Researcher: The target is kinesin light chain from Didymodactylos carnosus, possibly just one domain of it: MGDYSKALSYYEKARELQLKTLEPNHPSVATTYNNLGIVYSDMGDYSKALSYYEKTLELQLKTLGPNHPSVATTYNNLGNVYSDIGDCSKALSYYEKALAVMRISLPATHPSINACERAAADMSKKLMRRS
The starting binder, a minibinder of 78 residues: DEERERFLELLRRIADGEADSITEEDLEAFEAILDDPDKLDVIAEEVAKDPALREAIIKLAYALAEKARKEGEKARFN

The two are predicted to dock like this:
């Protein structure tokens, strides 16, 4: 608990430093938001994890555009959180969004595409098994 | 003061590409700075003047946060 609390505090200080030293919409701020989402996901605070990934996505869409590979990464992270929650339907939806962006922004053989396809397939299998 | 100047020297070392030389002592020194808002504000003003120092301090913050995250992960399994 204390180590996660420290990690959160340090990422918040990074965000504060970025806002003091960079423009508020600088793309690197999305990196900090993404990292906060990861920490909250590790803690099992999925509500906060989703909130930070949504902030990440909002900034990335504004500054990089909808077809940038970083947007795909954020969609994949959202998929992972919904998978951990057990909402396989939403997880699959976000993995499919991630794949749509990856396929137009990365080479077809990119390892991220394969990894995300496996995650989507796993969610599909889980959805087919449900009564 | 002396603590601030030592920390700025650390940032310059990181900015010069010595990121793989970040020590536990370096992280502890940075942690002390982060825990004091007045020191942090002064440091932020100094680094805002130099793009390389701005990038270095963010790298250091990520390193410290990642270390803390990994320790939290270990505690969860123990």
């Amino acid at each position: 608990m204390g180590d996660y609390s420290k990690a959160l505090s340090y990422y918040e200080k990074a965000r504060e430093l970025q806002l003091k030293t960079l423009e508020p919409n600088h793309p690197s701020v999305a990196t900090t938001y993404n990292n906060l989402g990861i920490v909250y996901s590790d803690m099992g605070d999925y509500s906060k994890a989703l909130s930070y990934y949504e902030k990440t996505l909002e900034l990335q869409l504004k500054t990089l555009g909808p077809n940038h590979p970083s947007v795909a990464t954020t969609y994949n992270n959202l998929g992972n959180v919904y998978s951990d929650i057990g909402d396989c339907s939403k997880a699959l939806s976000y993995y499919e969004k991630a794949l749509a962006v990856m396929r137009i922004s990365l080479p077809a053989t990119h390892p991220s595409i394969n990894a995300c396809e496996r995650a989507a397939a796993d969610m599909s299998k889980k959805l087919m098994r449900r009564s | 003061d002396e603590e601030r100047e030592r920390f700025l020297e650390l940032l310059r070392r990181i900015a010069d590409g010595e990121a793989d030389s970040i020590t536990e002592e370096d992280l502890e020194a940075f942690e002390a700075i982060l825990d004091d808002p007045d020191k942090l504000d002064v440091i932020a003003e100094e680094v805002a003047k130099d793009p390389a120092l701005r990038e270095a301090i963010i790298k250091l913050a990520y390193a410290l946060a990642e270390k803390a995250r990994k320790e939290g992960e270990k505690a969860r399994f123990n």
What does the site look like?

Modeller: It is mostly helical, with Gly2 and Asp3 in a loop. The target offers tyrosines (Tyr4, Tyr10, Tyr11), lysines (Lys6, Lys13, Lys20), small or greasy patches around Ala7, Ala14 and Leu17, and acidic Asp42. The binder covers it chiefly with its long helix 4, helped by helices 2 and 3. All of this, structures and effects alike, is model-based prediction; no experiment has tested it.

Researcher: The first step combines Glu31→Lys in helix 2 with Ala68→Leu and Arg69→Ile in helix 4. What do the old residues touch?

Modeller: Binder Glu31 pairs with the target's Lys6 and hydrogen-bonds to Tyr10. Ala68 nestles against target Lys6, Ala7 and Tyr10, while Arg69 lies on Tyr4 and Val39 and forms a salt bridge with Asp42. The trio brings a predicted loss, so the baseline stays. The modelled pose is too uncertain to read new contacts. Charge may contribute: Lys31 cannot pair with Lys6, nor Ile69 with Asp42.

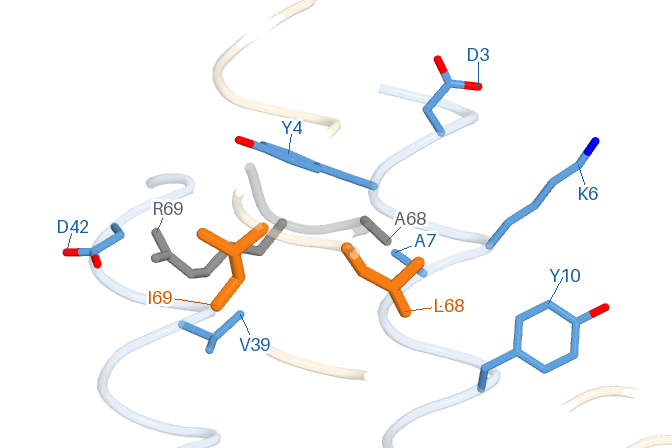
Ala68→Leu and Arg69→Ile near target Tyr4, Ala7, Tyr10 and Asp42; old side chains gray, new ones orange, target residues blue. The close-ups each come from a single predicted structure, whose polar contacts are dashed; a bond that most other predictions lack is treated as absent in the text.

Researcher: Next, Ala44→Leu in helix 3 and Arg69→Lys.

Modeller: Ala44 only grazes the target's Leu17, Lys20 and Thr21; Arg69 has the contacts just described. A predicted gain follows, and both substitutions carry forward. Leu44 now rests on target Leu17 and Lys20. Lys69 keeps the salt bridge with Asp42 but leaves Tyr4 and Val39. Elsewhere, binder Glu66 gains a hydrogen bond to Tyr11, and Asp41 loses its salt bridge with Lys20. Leucine's extra greasy surface may help, though the two changes are not separated.

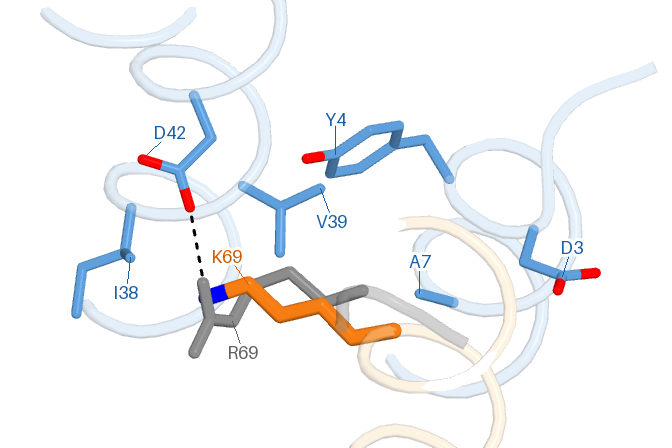
Arg69→Lys beside target Tyr4, Val39 and Asp42.

Researcher: And Leu40→Tyr in helix 3 with Arg54→Ser in helix 4?

Modeller: Leu40 sits at the edge of target Leu17, and Arg54 packs against Thr21. The model sees essentially no change, so the baseline is kept. Tyr40 reaches Lys13 and Leu17, while Ser54 still meets Thr21. Perhaps the added aromatic surface buys little at this edge.

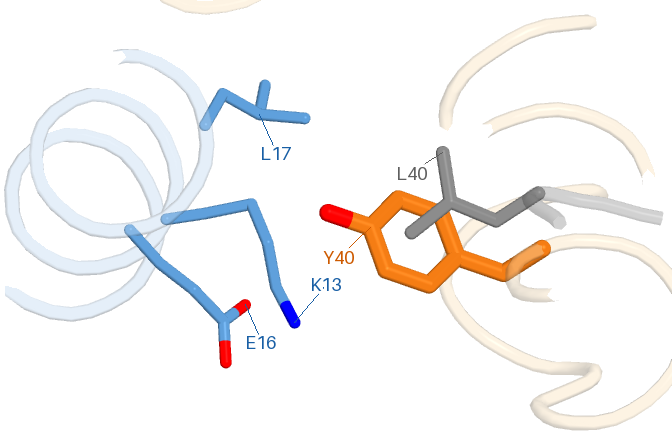
Leu40→Tyr beside target Lys13, Glu16 and Leu17.

Researcher: This step pairs two helix 4 substitutions, Ile58→Ser and Glu73→Trp.

Modeller: Ile58 packs against the target's Leu17 and Gln18; Glu73 sits near Asp42, which has the same charge. Together they cause a large predicted loss, and the baseline stands. No trustworthy pose remains to show what Ser58 or Trp73 touches. One likely factor is that small, polar serine cannot replace isoleucine's greasy contact.

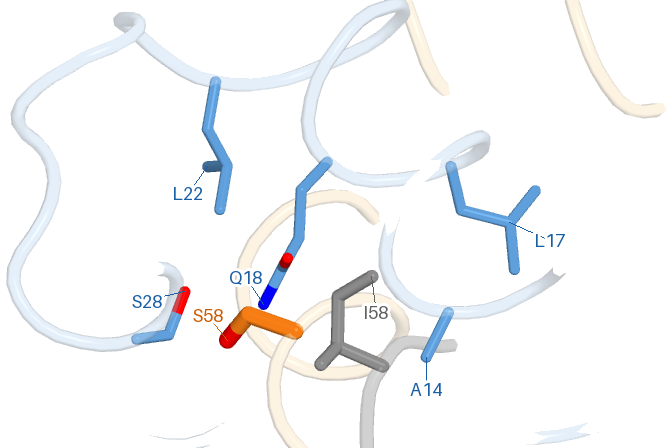
Ile58→Ser, the variant laid onto the earlier design's pose, near target Leu17, Gln18 and Leu22.

Researcher: Now three in helix 4: Pro51→Glu, Ala61→Val and Tyr62→Glu.

Modeller: Pro51 has no steady contact. Ala61 meets target Ala14. Tyr62 does much more, lying on Tyr11, Ala14 and Thr31 and hydrogen-bonding to Gln18, Thr32 and the backbone of Ser28. Even so, the set gives a predicted gain and becomes the baseline. Glu51 hydrogen-bonds to target His26, Val61 spreads over Tyr10, Lys13 and Ala14, and Glu62 keeps only Tyr11 and Thr32. Binder Gly72 also gains a backbone-to-backbone hydrogen bond with Asp3. Val61's larger greasy surface may help offset what Tyr62 gives up.

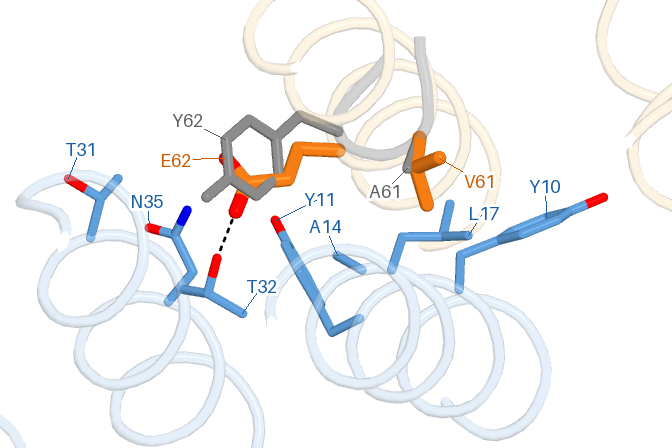
Ala61→Val and Tyr62→Glu near target Tyr10, Tyr11, Ala14 and Thr32.

Researcher: What about Arg54→His and Lys69→Pro?

Modeller: Arg54 packs against target Thr21 and hydrogen-bonds to its backbone; Lys69 touches Tyr4 and Val39 and pairs with Asp42. The prediction is a large loss, leaving the baseline alone. The new contacts cannot be read with confidence. Proline tends to disrupt helices, and position 69 lies within one, so that is a reasonable suspect.

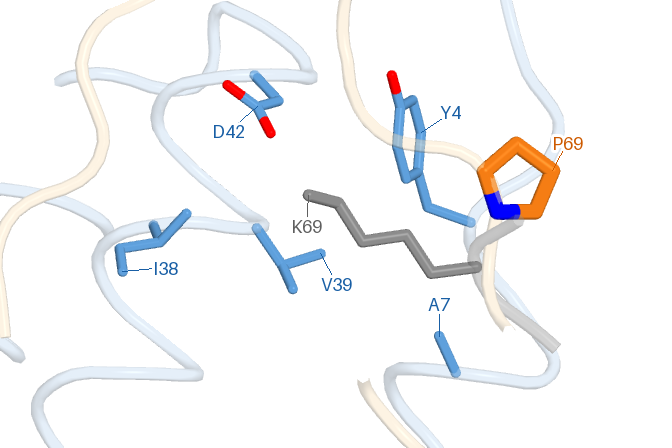
Lys69→Pro, the variant laid onto the earlier design's pose, near target Tyr4, Val39 and Asp42.

Researcher: Next come Ala68→Ile and Gly72→Arg.

Modeller: Ala68 still fits against target Lys6, Ala7 and Tyr10, and Gly72 has its backbone bond with Asp3. The result is a predicted loss; neither substitution is kept. Yet the new side chains touch plenty: Ile68 meets Tyr4, Ala7, Leu8, Tyr11 and Val39, and Arg72 reaches Tyr4 and Asp42. The binder shifts, however, and Leu34 leaves Tyr10 while Arg54 and Glu55 lose hydrogen bonds to the target. The added bulk may force that shift.

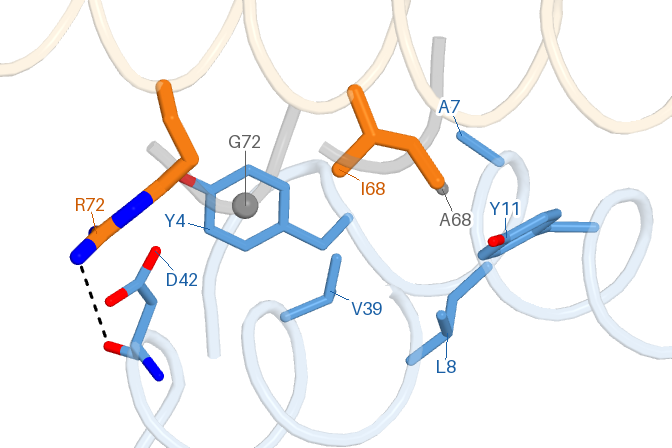
Ala68→Ile and Gly72→Arg near target Tyr4, Tyr11, Val39 and Asp42, with the old binder laid onto the new pose.

Researcher: Then four together: Glu31→Val, Ile57→Pro, Glu66→Asn and Ala68→Gln.

Modeller: Glu31 pairs with target Lys6 and bonds to Tyr10, Ile57 brushes Leu17, Glu66 hydrogen-bonds to Tyr11, and Ala68 keeps its usual place. This is a large predicted loss, and the baseline is unchanged. Again the model offers no dependable pose. Losing Glu31's charge beside Lys6 could matter, but so could a proline inside helix 4.

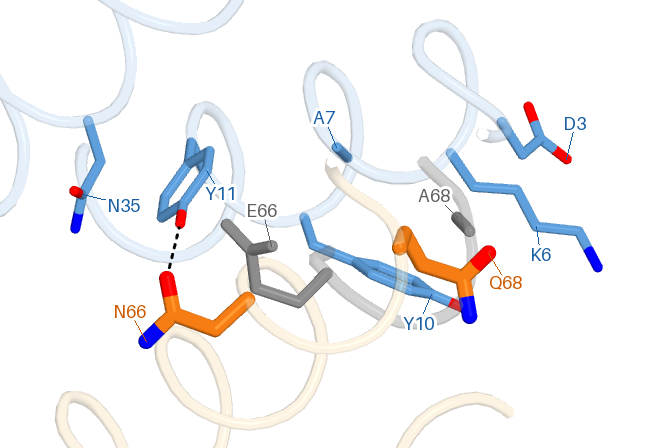
Glu66→Asn and Ala68→Gln near target Lys6, Ala7, Tyr10 and Tyr11.

Researcher: Another helix 4 set: Arg54→Ala, Ala65→Gly, Glu66→Ala and Gly72→Val.

Modeller: The old residues meet Thr21 (Arg54), Tyr10 and Tyr11 (Ala65), Tyr11 (Glu66) and Asp3 (Gly72), all on the target. The model returns a predicted gain, and all four carry forward. Oddly, direct contacts shrink: Ala54 and Ala66 touch nothing steadily, Gly65 only skims Tyr11, and Val72 has loose contacts, including Tyr4 and Val39. Binder Ile57 does settle on Leu17, but the contacts don't really explain the improvement.

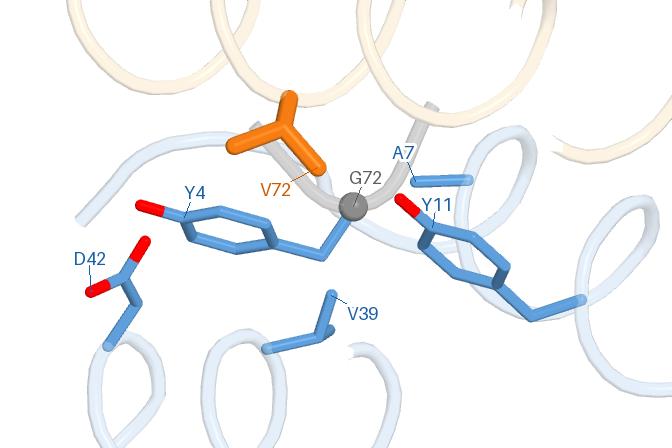
Gly72→Val near target Tyr4, Ala7, Val39 and Asp42, with the old binder laid onto the new pose.

Researcher: In helix 2, Glu31→Tyr and Leu34→Val.

Modeller: In this baseline Glu31 is merely near target Lys13. Leu34 packs against Glu16, Leu17 and Lys20, and its backbone hydrogen-bonds to Lys20. The pair produces a predicted loss, so both revert. Tyr31 lies on Lys13, but Val34 retains only Glu16. Valine's shorter side chain probably covers less.

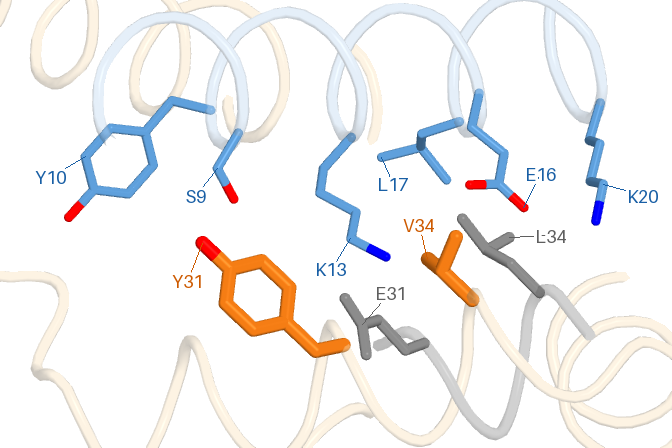
Glu31→Tyr and Leu34→Val near target Lys13, Glu16, Leu17 and Lys20.

Researcher: And Leu44→Asp with Ile58→Val?

Modeller: Leu44 rests on target Thr21; Ile58 lies against Leu22 and His26. Another predicted loss, and the baseline holds. Asp44 touches Lys20 and Thr21, Val58 keeps both of its partners, and binder Ala75 gains Asp3. Nothing in those contacts accounts for the drop.

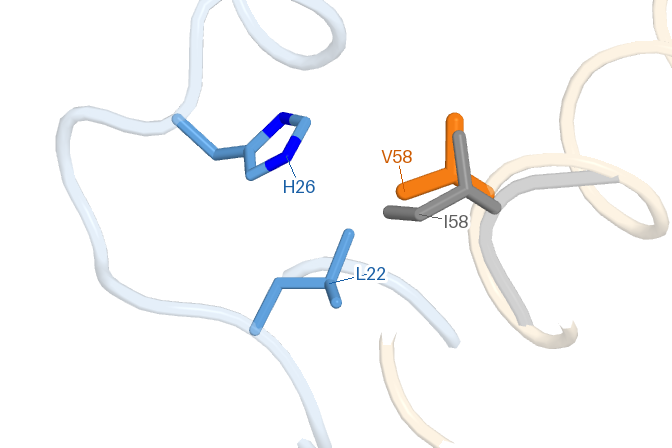
Ile58→Val beside target Leu22 and His26.

Researcher: Four conservative-looking substitutions next: Leu40→Ile, Val61→Ala, Gly65→Val and Lys69→Arg.

Modeller: Leu40 packs against target Lys20, Val61 against Leu17 and Gln18, while Gly65 and Lys69 skim Tyr11. The outcome is level with the baseline, which stays. Ile40 and Ala61 keep the old contacts; Val65 and Arg69 gain only loose ones, such as Asn35. The pose moves, restoring the salt bridge between binder Asp41 and target Lys20. Similar chemistry at most of these positions may be why so little changes.

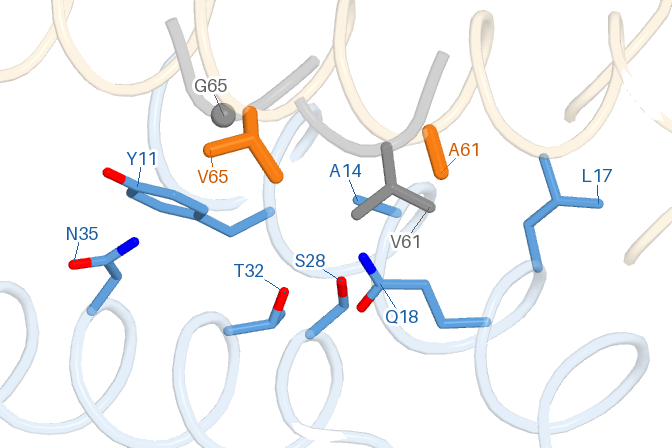
Val61→Ala and Gly65→Val near target Tyr11, Ala14, Leu17 and Gln18.

Researcher: Ala68→Phe and Glu71→Gln, then.

Modeller: Ala68 sits on target Ala7, Tyr10 and Tyr11; Glu71 covers Lys6, Ala7 and Tyr10. The forecast is a large loss, with no change of baseline. Phe68 takes up Lys6, Ala7 and Tyr10, exactly the residues Glu71 held, and Gln71 is left without a steady partner. Bulky phenylalanine may be crowding out its neighbour.

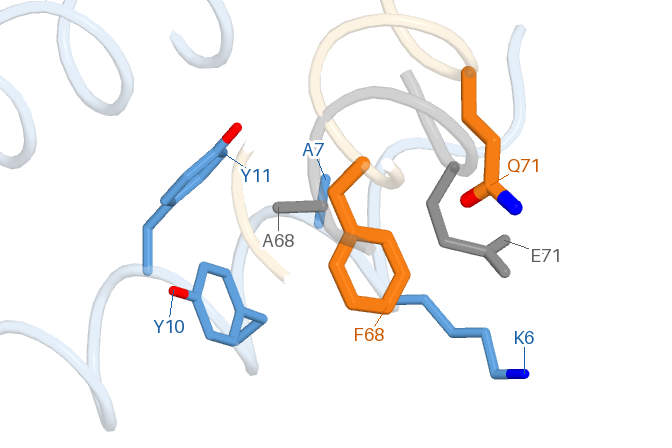
Ala68→Phe and Glu71→Gln near target Lys6, Ala7, Tyr10 and Tyr11.

Researcher: Does a tyrosine suit either Leu27 in helix 2 or Gly65? The step is Leu27→Tyr plus Gly65→Tyr.

Modeller: Leu27 packs against target Lys13, and Gly65 skims Tyr11. Together the tyrosines give a large predicted loss, and neither stays. Tyr27 moves to Tyr10. Tyr65 makes many contacts, including Tyr11 and Ala14, with hydrogen bonds to Gln18, Thr32 and the backbone of Ser28. More contacts do not mean a better prediction here; tyrosine may simply be too large at 65.

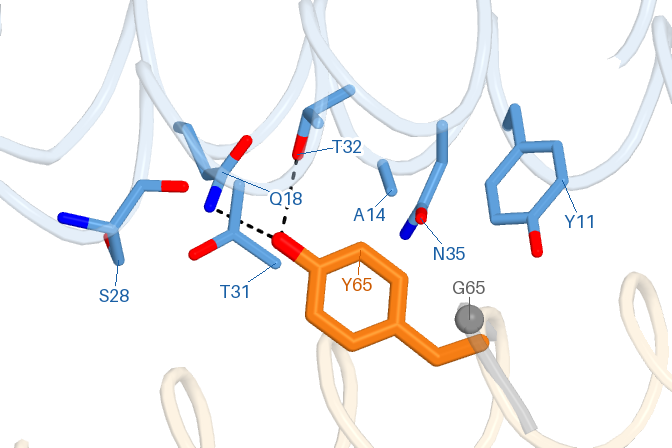
Gly65→Tyr near target Tyr11, Gln18, Ser28 and Thr32.

Researcher: Now Asp20→Pro, in a loop, with Gly65→Val.

Modeller: Asp20 touches nothing on the target, and Gly65 only Tyr11, lightly. The pair yields a predicted gain and forms the new baseline. Pro20 also stays clear of the target, while Val65 lies loosely by Tyr11 and Ala14. The pose shifts: binder Leu27 meets Tyr10, Leu44 meets Lys20, and Asp41 pairs with Lys20, though Ile57 leaves Leu17. Proline can stiffen a loop, which may steady the binder.

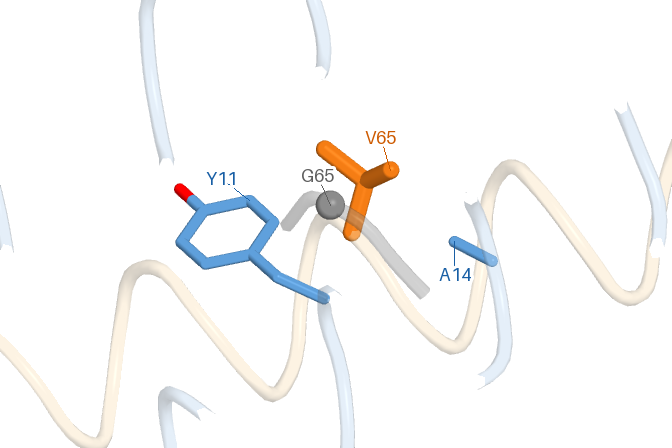
Gly65→Val beside target Tyr11 and Ala14.

Researcher: Four more: Leu44→Gly, Leu64→Met, Ala75→Val and Arg76→Asn.

Modeller: Leu44 covers target Lys20 and Thr21; Leu64 covers Tyr10, Lys13 and Ala14; Ala75 meets Gly2 and Tyr4; Arg76 pairs with Asp42. A large predicted loss results, and the baseline remains. Gly44 and Asn76 keep only faint contacts, Met64 drops Tyr10, and Val75 adds Asp3. Asparagine has no charge to pair with Asp42, a plausible part of the cost.

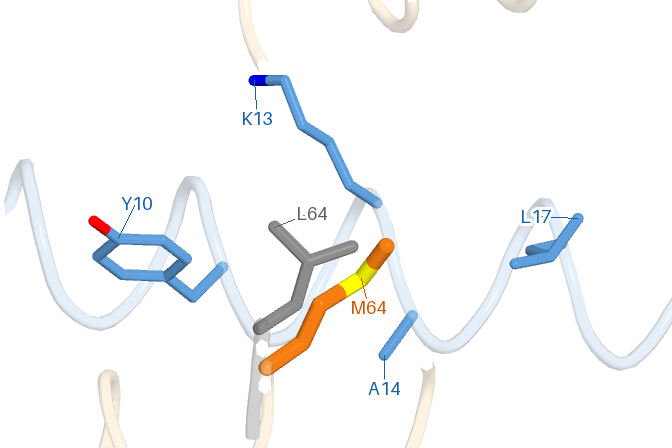
Leu64→Met near target Tyr10, Lys13, Ala14 and Leu17.

Researcher: What of Glu25→Ala in helix 2 with Val65→Gly?

Modeller: Glu25 has no steady contact; Val65 lies near target Tyr11 and Ala14. It's a predicted loss, so Val65 stays. Gly65 retains just Tyr11, and in the shifted pose binder Asp41 and Leu44 both let go of Lys20. Glycine's missing side chain may leave the helix less well seated.

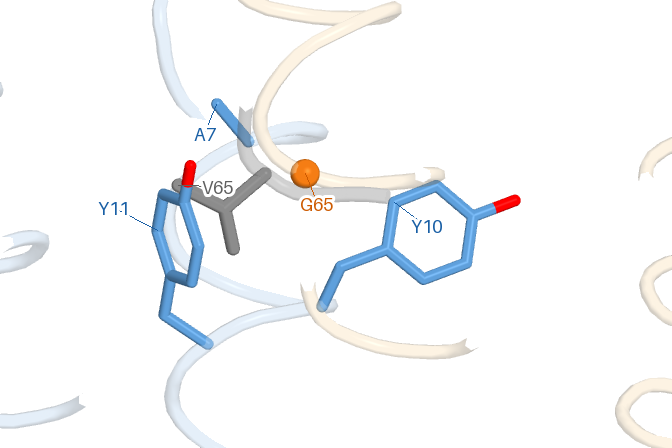
Val65→Gly near target Ala7, Tyr10 and Tyr11, with the old binder laid onto the new pose.

Researcher: The same Val65→Gly, now with Glu2→Asn in helix 1 and Leu34→Val?

Modeller: Glu2 is away from the interface, Leu34 packs against target Lys13 and Glu16, and Val65 is as before. The model gives a predicted loss here too, and nothing carries forward. Asn2 remains contact-free, Val34 keeps only Glu16, and Gly65 only Tyr11. Binder Asp41 and Leu44 again lose Lys20. Less greasy surface at 34 and 65 fits the result.

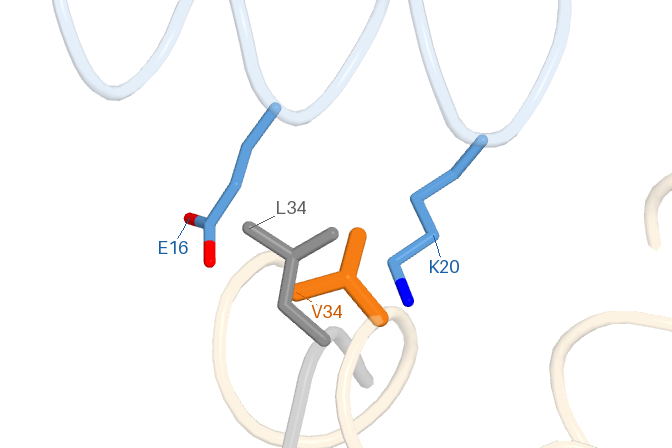
Leu34→Val near target Glu16 and Lys20, with the old binder laid onto the new pose.

Researcher: Finally, Asp26→Gln in helix 2 and Phe77→Ser in helix 4.

Modeller: Neither old residue has a steady target contact. Still, there is a predicted loss, and the baseline survives. Gln26 and Ser77 touch nothing either, but binder Phe30 leaves Lys13, Asp41 leaves Lys20 and Leu64 leaves Tyr10. The cause must be indirect, and the contacts don't reveal it.

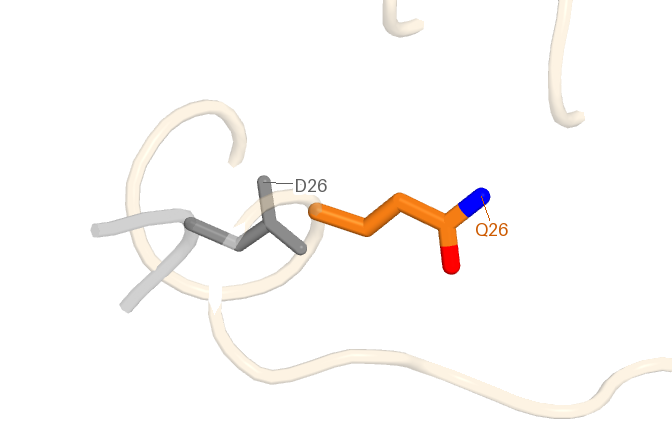
Asp26→Gln, with no target residue close enough to be drawn.

Researcher: Which design ends up best overall?

Modeller: The one formed by Asp20→Pro and Gly65→Val, on top of the earlier gains. Against the start, it is a large predicted gain: DEERERFLELLRRIADGEAPSITEEDLEAFEAILDDPDKLDVILEEVAKDEALAEAIIKLVEALVAKAKKEVEKARFN

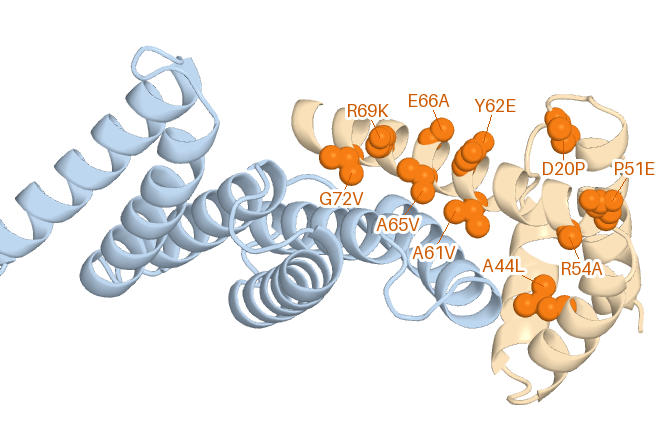
The whole final complex, target pale blue and binder pale orange, with side chains that differ from the start as orange spheres.

Researcher: So what does this target want from a binder?

Modeller: The predictions favor greasy side chains at Leu27, Phe30, Leu34, Leu44, Val61 and Leu64 of the binder, set against target Tyr10, Lys13, Leu17 and Lys20. They favor charge opposite charge: Glu31 with Lys13, Asp41 with Lys20, Arg76 with Asp42. Position 68 does best as alanine; leucine, isoleucine, glutamine and phenylalanine all appear in losing steps, though never alone. Position 65 seems to want modest size: valine joins a gain and a level result, its reversal to glycine joins two losses, and tyrosine joins a large one.

What to avoid is replacing Glu31, shortening Leu34, swapping Leu44 for aspartate or glycine, or putting proline at 57 or 69 within helix 4. Each appears only in losing steps, but always with company, so the blame is shared. Nor is contact count a safe guide: some gains shed contacts, and some losses add them.